Shaping a minibinder for a putative pterin-4-alpha-carbinolamine dehydratase

A proline in a surface loop is the landmark of this site on the target, a putative pterin-4-alpha-carbinolamine dehydratase. Nearby lie an aspartate and a helix bearing charged side chains.

Target sequence: MSHKLTGSARETALAGLPGWTDVPGRNAMTKSFKFADFNAAFGFMTRVALAAEKANHHPEWFNVYNRVEVILSTHDSGGVTDKDIALAQFMESVSGG

Starting 94-residue minibinder: SPREEFRRYEEFKRRVVREFARRLGLPEENVRMHMGGEDEADIVIRVPPERMERAEERAKEVAQEFLEKRGAEKYDKKIYIEGDKIVIEVERKQ

Predicted structure:
């Protein structure tokens, strides 16, 4: 079981993820991704879905046309964990291409 | 509205950051804050080594003042030094 990130560990992890912010009312982090068109947004979601399934850790997300809104949290741990950070890092790595 | 909630949440975080920075005599970029819902907050302050002892004393004062306004008895607070950082962890009691 991954442990909830707190203190300096949380600060350091989020400093490496520009554009990700706290979710009001939840221990969770969120970012909105915008793409050129629907194909790019769906392609992003497809690549992330494969990684999420391999990790057995899945995002809460919503897509409209070229935009994907993402929320990451580890419910069983009560908040953001290294699993969420890893998936966010993967999302950043594939969001540009 | 969700958009108004995000703005108020971010504005509150900026106010806290600004007050810690002001009281400690540090640039705002030295102070970072992350919140976990309504129940948790982490404040991390990067401090030059020569200023650490005074900064820690001031950080304790500021943290206590914020918590007193919100009902200090409702929260657990931990303040500690980690390298060149003062770390303040606040968590609502169960």
């Amino acid at each position: 079981m991954s442990h909830k990130l707190t203190g300096s560990a949380r600060e350091t992890a989020l400093a490496g993820l520009p554009g990700w912010t706290d979710v009001p009312g939840r221990n969770a982090m969120t970012k909105s991704f915008k793409f050129a068109d629907f194909n790019a947004a769906f392609g992003f979601m497809t690549r992330v879905a494969l990684a999420a399934e391999k990790a057995n850790h899945h995002p809460e997300w919503f897509n409209v046309y070229n935009r994907v809104e993402v929320i990451l949290s580890t419910h069983d741990s009560g908040g953001v964990t290294d699993k969420d950070i890893a998936l966010a890092q993967f999302m950043e790595s594939v969001s540009g291409g | 509205s969700p958009r108004e909630e995000f703005r108020r949440y971010e504005e509150f975080k900026r106010r806290v950051v600004r007050e810690f920075a002001r009281r400690l005599g540090l640039p705002e970029e030295n102070v970072r804050m992350h919140m976990g819902g309504e129940d948790e907050a982490d404040i991390v302050i990067r401090v030059p080594p020569e200023r650490m002892e005074r900064a820690e004393e001031r950080a304790k004062e500021v943290a206590q003042e914020f918590l007193e306004k919100r009902g200090a008895e409702k929260y657990d607070k931990k303040i500690y030094i980690e390298g060149d950082k003062i770390v303040i962890e606040v968590e609502r009691k169960q």

The binder's first helix rests against target Pro24, while its strands cover the stretch around target Gly7 and Glu11. Every structure and effect on binding described here comes from computer prediction, with nothing measured. Each mutant is built on the best design so far, called the baseline, and compared with it.

Q: What does arginine in place of Glu82 do in the binder's third strand?

A: It is predicted to be severely damaging. Glutamate hydrogen-bonds to target Ser8, whereas the mutant cannot be placed reliably. Arginine's length or reversed charge may be responsible.

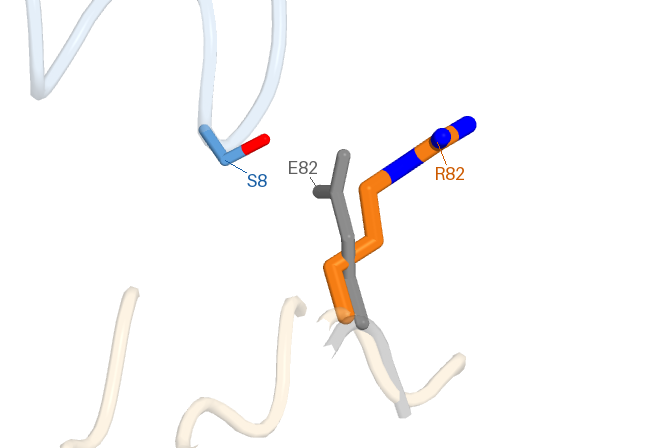
Arginine in place of Glu82 near target Ser8, with the old side chain gray, the new one orange and the target blue. Each close-up shows one of several predicted models, with close polar atoms joined by dashes; the text goes by what most predictions agree on, which may be fewer bonds.

Q: How does phenylalanine in place of Tyr9 fare in the binder's first helix?

A: It is predicted to be tolerated, with no real change, so the baseline stays. The ring still meets target Val23 and Pro24 and adds Asp22, suggesting that tyrosine's hydroxyl contributes little.

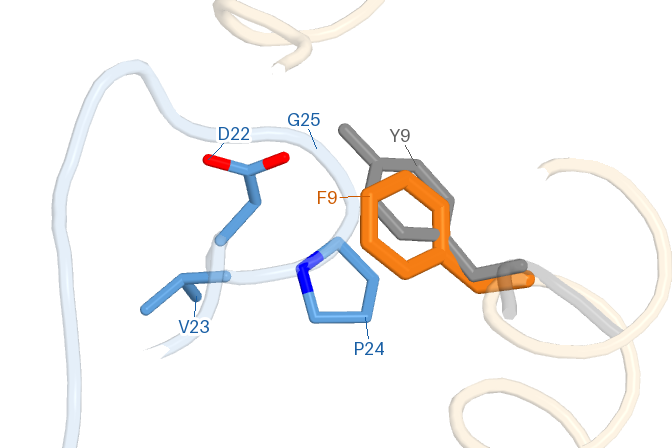
Phenylalanine in place of Tyr9, beside target Asp22 through Gly25.

Q: What about serine in place of Gly37, in a binder loop?

A: This mutant is far inferior by the score. Glycine makes a backbone-to-backbone hydrogen bond with target Arg26, and with serine the docking becomes uncertain. The pairing may need glycine's flexibility or small size.

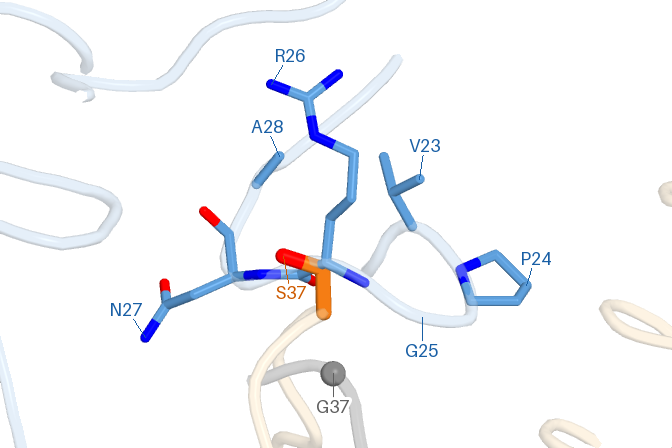
Serine in place of Gly37, overlaid on the baseline pose, with target Val23 through Ala28.

Q: Next door, what comes of tyrosine in place of Glu38?

A: It is predicted to be advantageous and joins the baseline. Glutamate only grazes target Gly25, while tyrosine lies against both Pro24 and Gly25, plausibly because aromatic rings suit proline and exposed backbone. Binder Tyr9 also reaches target Asp22, though binder Glu40 stops packing against target Lys4.

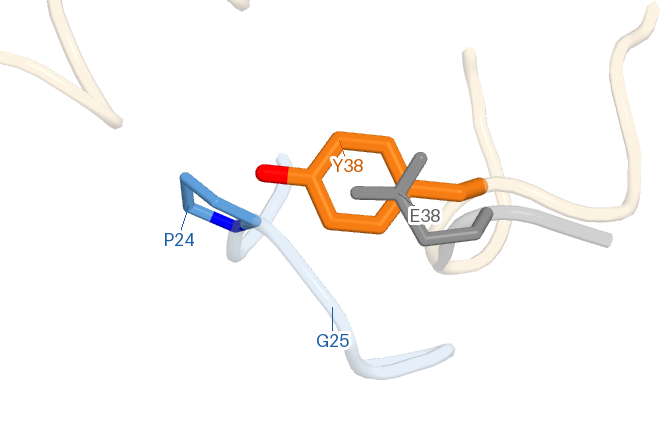
Tyrosine in place of Glu38, beside target Pro24 and Gly25.

Q: What does glutamine in place of Asp42 do in the binder's second strand?

A: It is predicted to be highly damaging. Aspartate nestles against target Thr6 and Gly7, hydrogen-bonding to the latter's backbone. Glutamine yields no dependable complex, perhaps because this spot needs a short, charged acceptor.

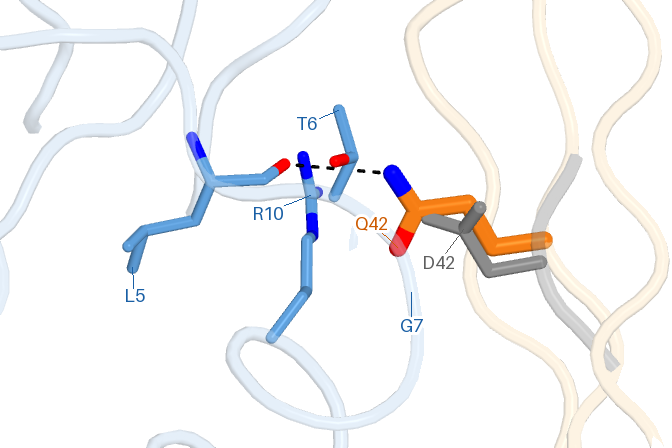
Glutamine in place of Asp42, with target Leu5, Thr6, Gly7 and Arg10.

Q: What follows from arginine in place of His34 and aspartate in place of Met35, in the binder's first strand?

A: The pair is far inferior by the score. In the baseline, His34 touches target Glu11 and Leu14, and the Met35 backbone hydrogen-bonds to target Asp22. The mutant's placement is unreliable, and either mutation could be the cause.

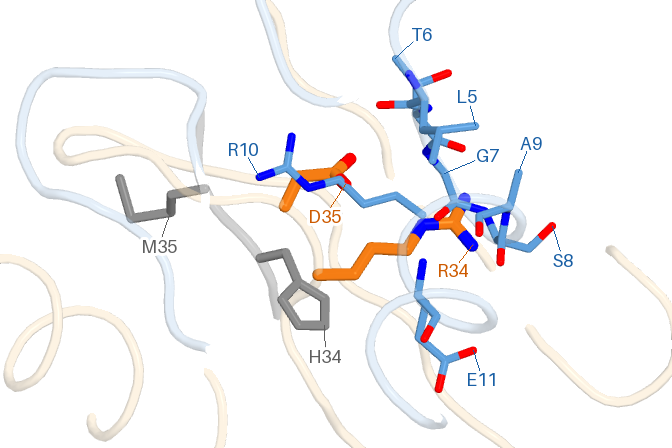
Arginine in place of His34 and aspartate in place of Met35, overlaid on the baseline pose, with target Leu5 through Glu11.

Q: How about tyrosine in place of His34, with leucine in place of Tyr80 in the binder's third strand?

A: This is predicted to be strongly damaging. The new tyrosine keeps histidine's partners and adds target Arg10, leucine gives up a faint touch on target Gly7, and binder Glu40 again leans on target Lys4. These contacts do not explain so large a drop.

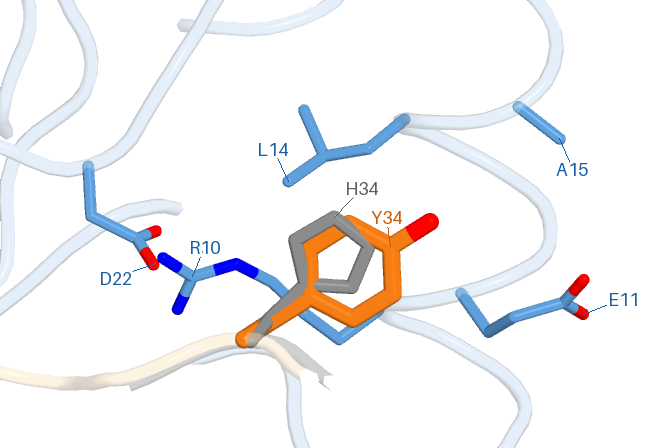
Tyrosine in place of His34, with target Arg10, Glu11 and Leu14.

Q: What happens with alanine in place of Phe6, in the binder's first helix, plus glutamine in place of Glu82?

A: The mutant is inferior by the score. Glutamine preserves the hydrogen bond to target Ser8, but alanine scarcely reaches target Pro24, and binder Glu5 and Tyr38 lose that proline too. Uncovering it may outweigh new packing on target Arg10 and Lys4, though neither mutation is tested alone.

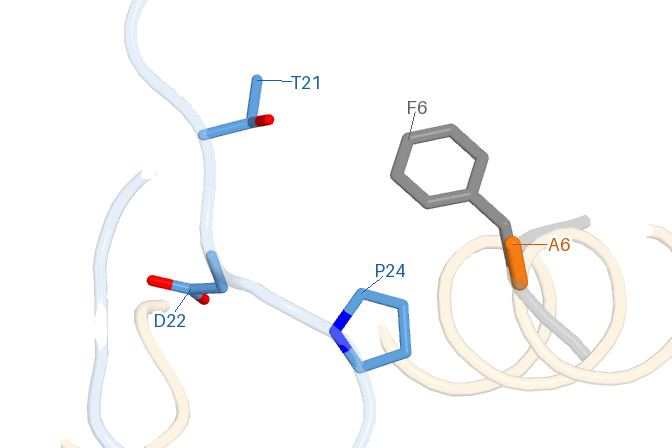
Alanine in place of Phe6, with target Thr21, Asp22 and Pro24.

Q: How does histidine in place of Lys85 fare in the binder's fourth strand?

A: By the score, it is far inferior. Lysine forms a salt bridge with target Glu11. Histidine makes no lasting contact, probably because it is shorter and mostly uncharged.

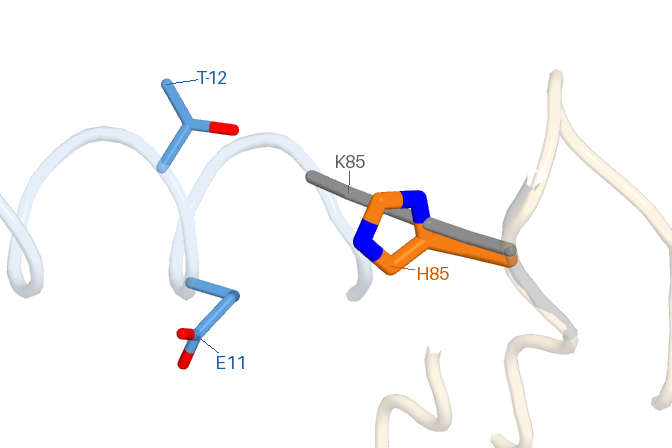
Histidine in place of Lys85, with target Glu11 and Thr12.

Q: Back in the binder loop, what about proline in place of Tyr38?

A: It is predicted to be severely damaging. The aromatic ring covering target Pro24 and Gly25 is gone, and no trustworthy arrangement emerges. Proline may also constrain the backbone beside binder Gly37.

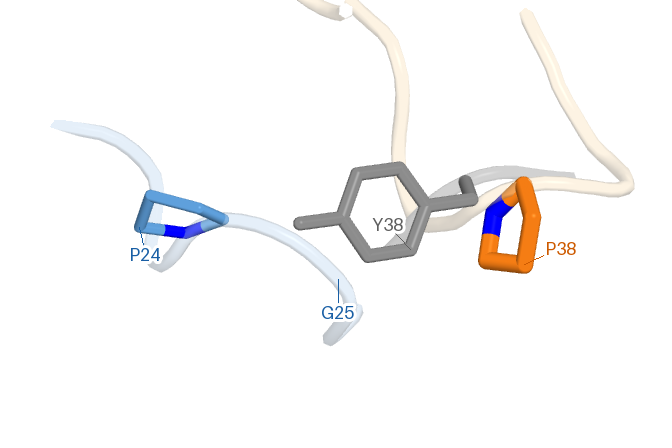
Proline in place of Tyr38, with target Pro24 and Gly25.

Q: What do arginine in place of Lys13, in the binder's first helix, and phenylalanine in place of His34 do together?

A: They make a mutant far inferior by the score. Lysine pairs with target Asp22, and histidine sits against target Glu11 and Leu14. Although a positive charge and a ring are retained, the binder's position becomes uncertain, and the two effects cannot be separated.

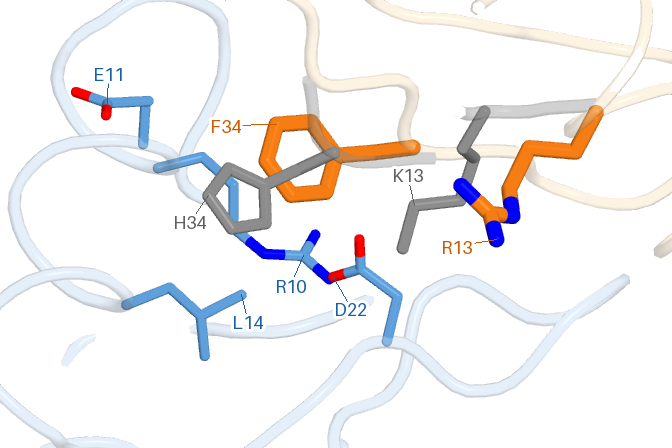
Arginine in place of Lys13 and phenylalanine in place of His34, with target Arg10, Glu11, Leu14 and Asp22.

Q: How does the binder respond to leucine in place of Asp42?

A: The mutation is predicted to be highly damaging, leaving no convincing complex. Leucine resembles aspartate in shape, but its side chain cannot hydrogen-bond to target Gly7. Together with the glutamine result, this suggests that both length and polarity matter.

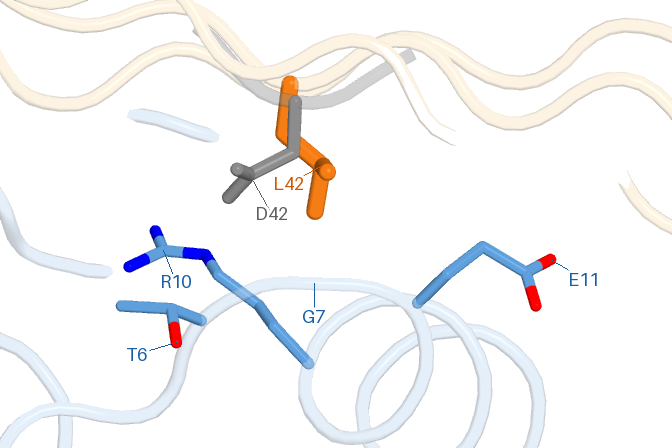
Leucine in place of Asp42, with target Thr6, Gly7, Arg10 and Glu11.

Q: And alanine in place of Lys13, in the binder's first helix?

A: It is far inferior by the score. The salt bridge to target Asp22 disappears, and alanine finds no consistent partner. Binder His34 picks up target Arg10, apparently too little to replace the charge pair.

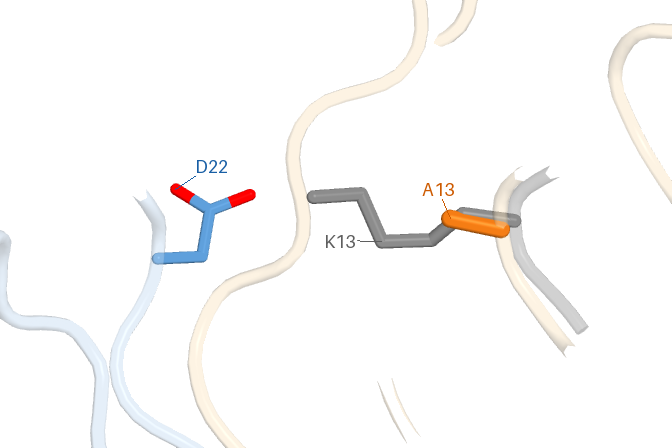
Alanine in place of Lys13, with target Asp22.

Q: In the same helix, what does methionine in place of Tyr9 do?

A: It is superior by the score and enters the baseline. Methionine keeps target Asp22 and Pro24 but releases Val23. Target Arg10 gains packing from binder His34 and a hydrogen bond from the binder's Met35 backbone, while binder Glu82 loses its bond to target Ser8. A flexible side chain may let the first strand settle more snugly.

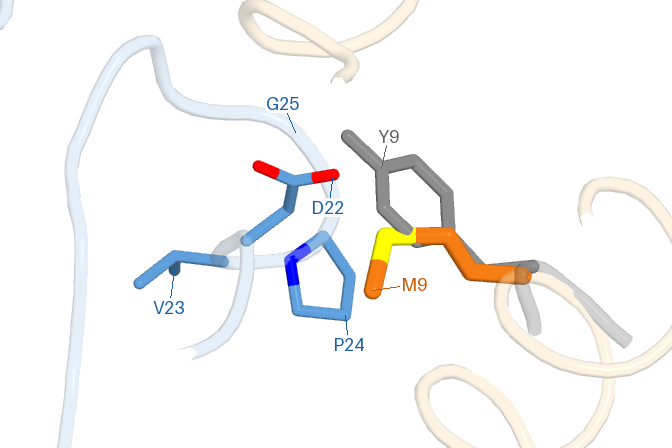
Methionine in place of Tyr9, beside target Asp22 through Gly25.

Q: What comes of leucine in place of Pro2, in the binder's first helix, with histidine in place of Arg32, in its first strand?

A: The pair is predicted to be advantageous, and both mutations carry forward. Neither residue at position 2 engages the target consistently, and histidine meets target Glu11 as arginine does. Binder Lys85 gains a hydrogen bond to target Ser8, which may help, but neither mutation can be credited alone.

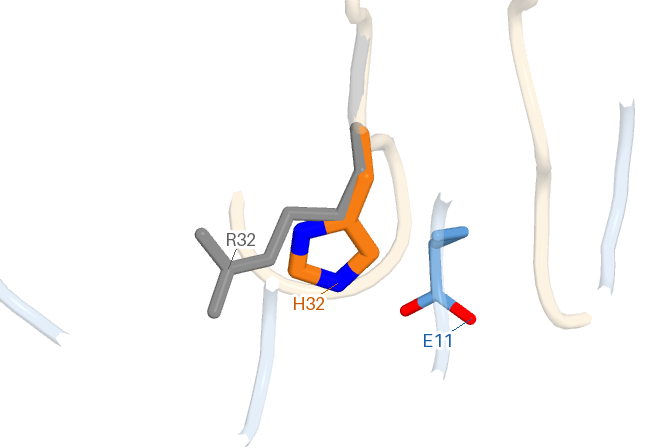
Histidine in place of Arg32, with target Glu11.

Q: What about glutamate in place of Gly37, in the binder loop?

A: It is predicted to be strongly damaging. The backbone bond to target Arg26 gives way to glancing contacts with Gly25 through Asn27. Binder Tyr38 leaves target Pro24 and Gly25, and binder His34 leaves target Glu11, although binder Glu10 gains a hydrogen bond to target Thr21. As with serine, a side chain here seems to disturb the fit.

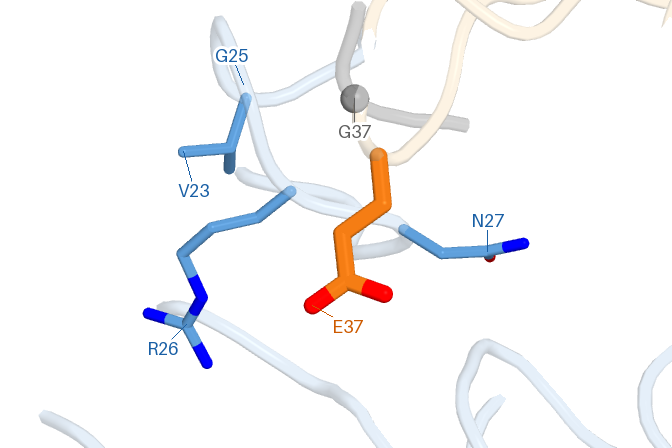
Glutamate in place of Gly37, with target Val23, Gly25, Arg26 and Asn27.

Q: What happens with tyrosine in place of Met9 and glutamate in place of Tyr38, the binder's original residues?

A: The mutant is far inferior by the score. Tyr9 regains target Val23 and binder Glu40 packs against target Lys4, but Glu38 misses target Pro24 and only brushes Gly25. The drop agrees with the earlier single mutations at both positions.

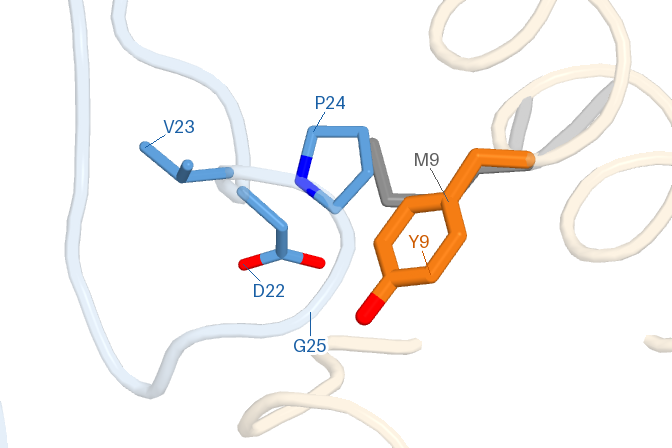
Tyrosine in place of Met9, beside target Asp22 through Gly25.

The best design carries leucine in place of Pro2, methionine in place of Tyr9, histidine in place of Arg32 and tyrosine in place of Glu38. It is far superior to the start by the score, and its interface is confidently predicted.

Final sequence: SLREEFRRMEEFKRRVVREFARRLGLPEENVHMHMGGYDEADIVIRVPPERMERAEERAKEVAQEFLEKRGAEKYDKKIYIEGDKIVIEVERKQ

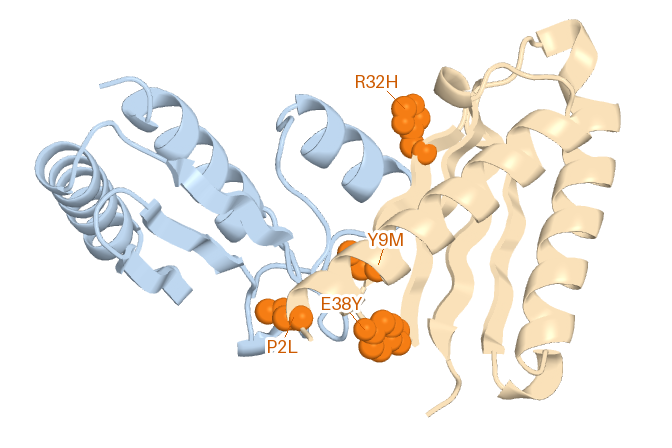
The final complex, with the target pale blue, the binder pale orange and side chains that differ from the start as orange spheres.

The predictions favor a binder that surrounds target Pro24, using aromatic rings at binder positions 6 and 38 and a flexible methionine at 9. They also favor specific polar anchors: binder Lys13 for target Asp22, binder Lys85 for target Glu11, and the short binder Asp42 for the backbone of target Gly7. Glycine at binder position 37 appears to permit backbone pairing with target Arg26. Binder His34 and Met35 look worth keeping, though they are changed only in double mutants, and Leu2 and His32 are supported only as a pair.

In the binder, the predictions argue against shortening either lysine anchor, adding a side chain at 37, or placing proline or glutamate at 38, glutamine or leucine at 42, or arginine at 82.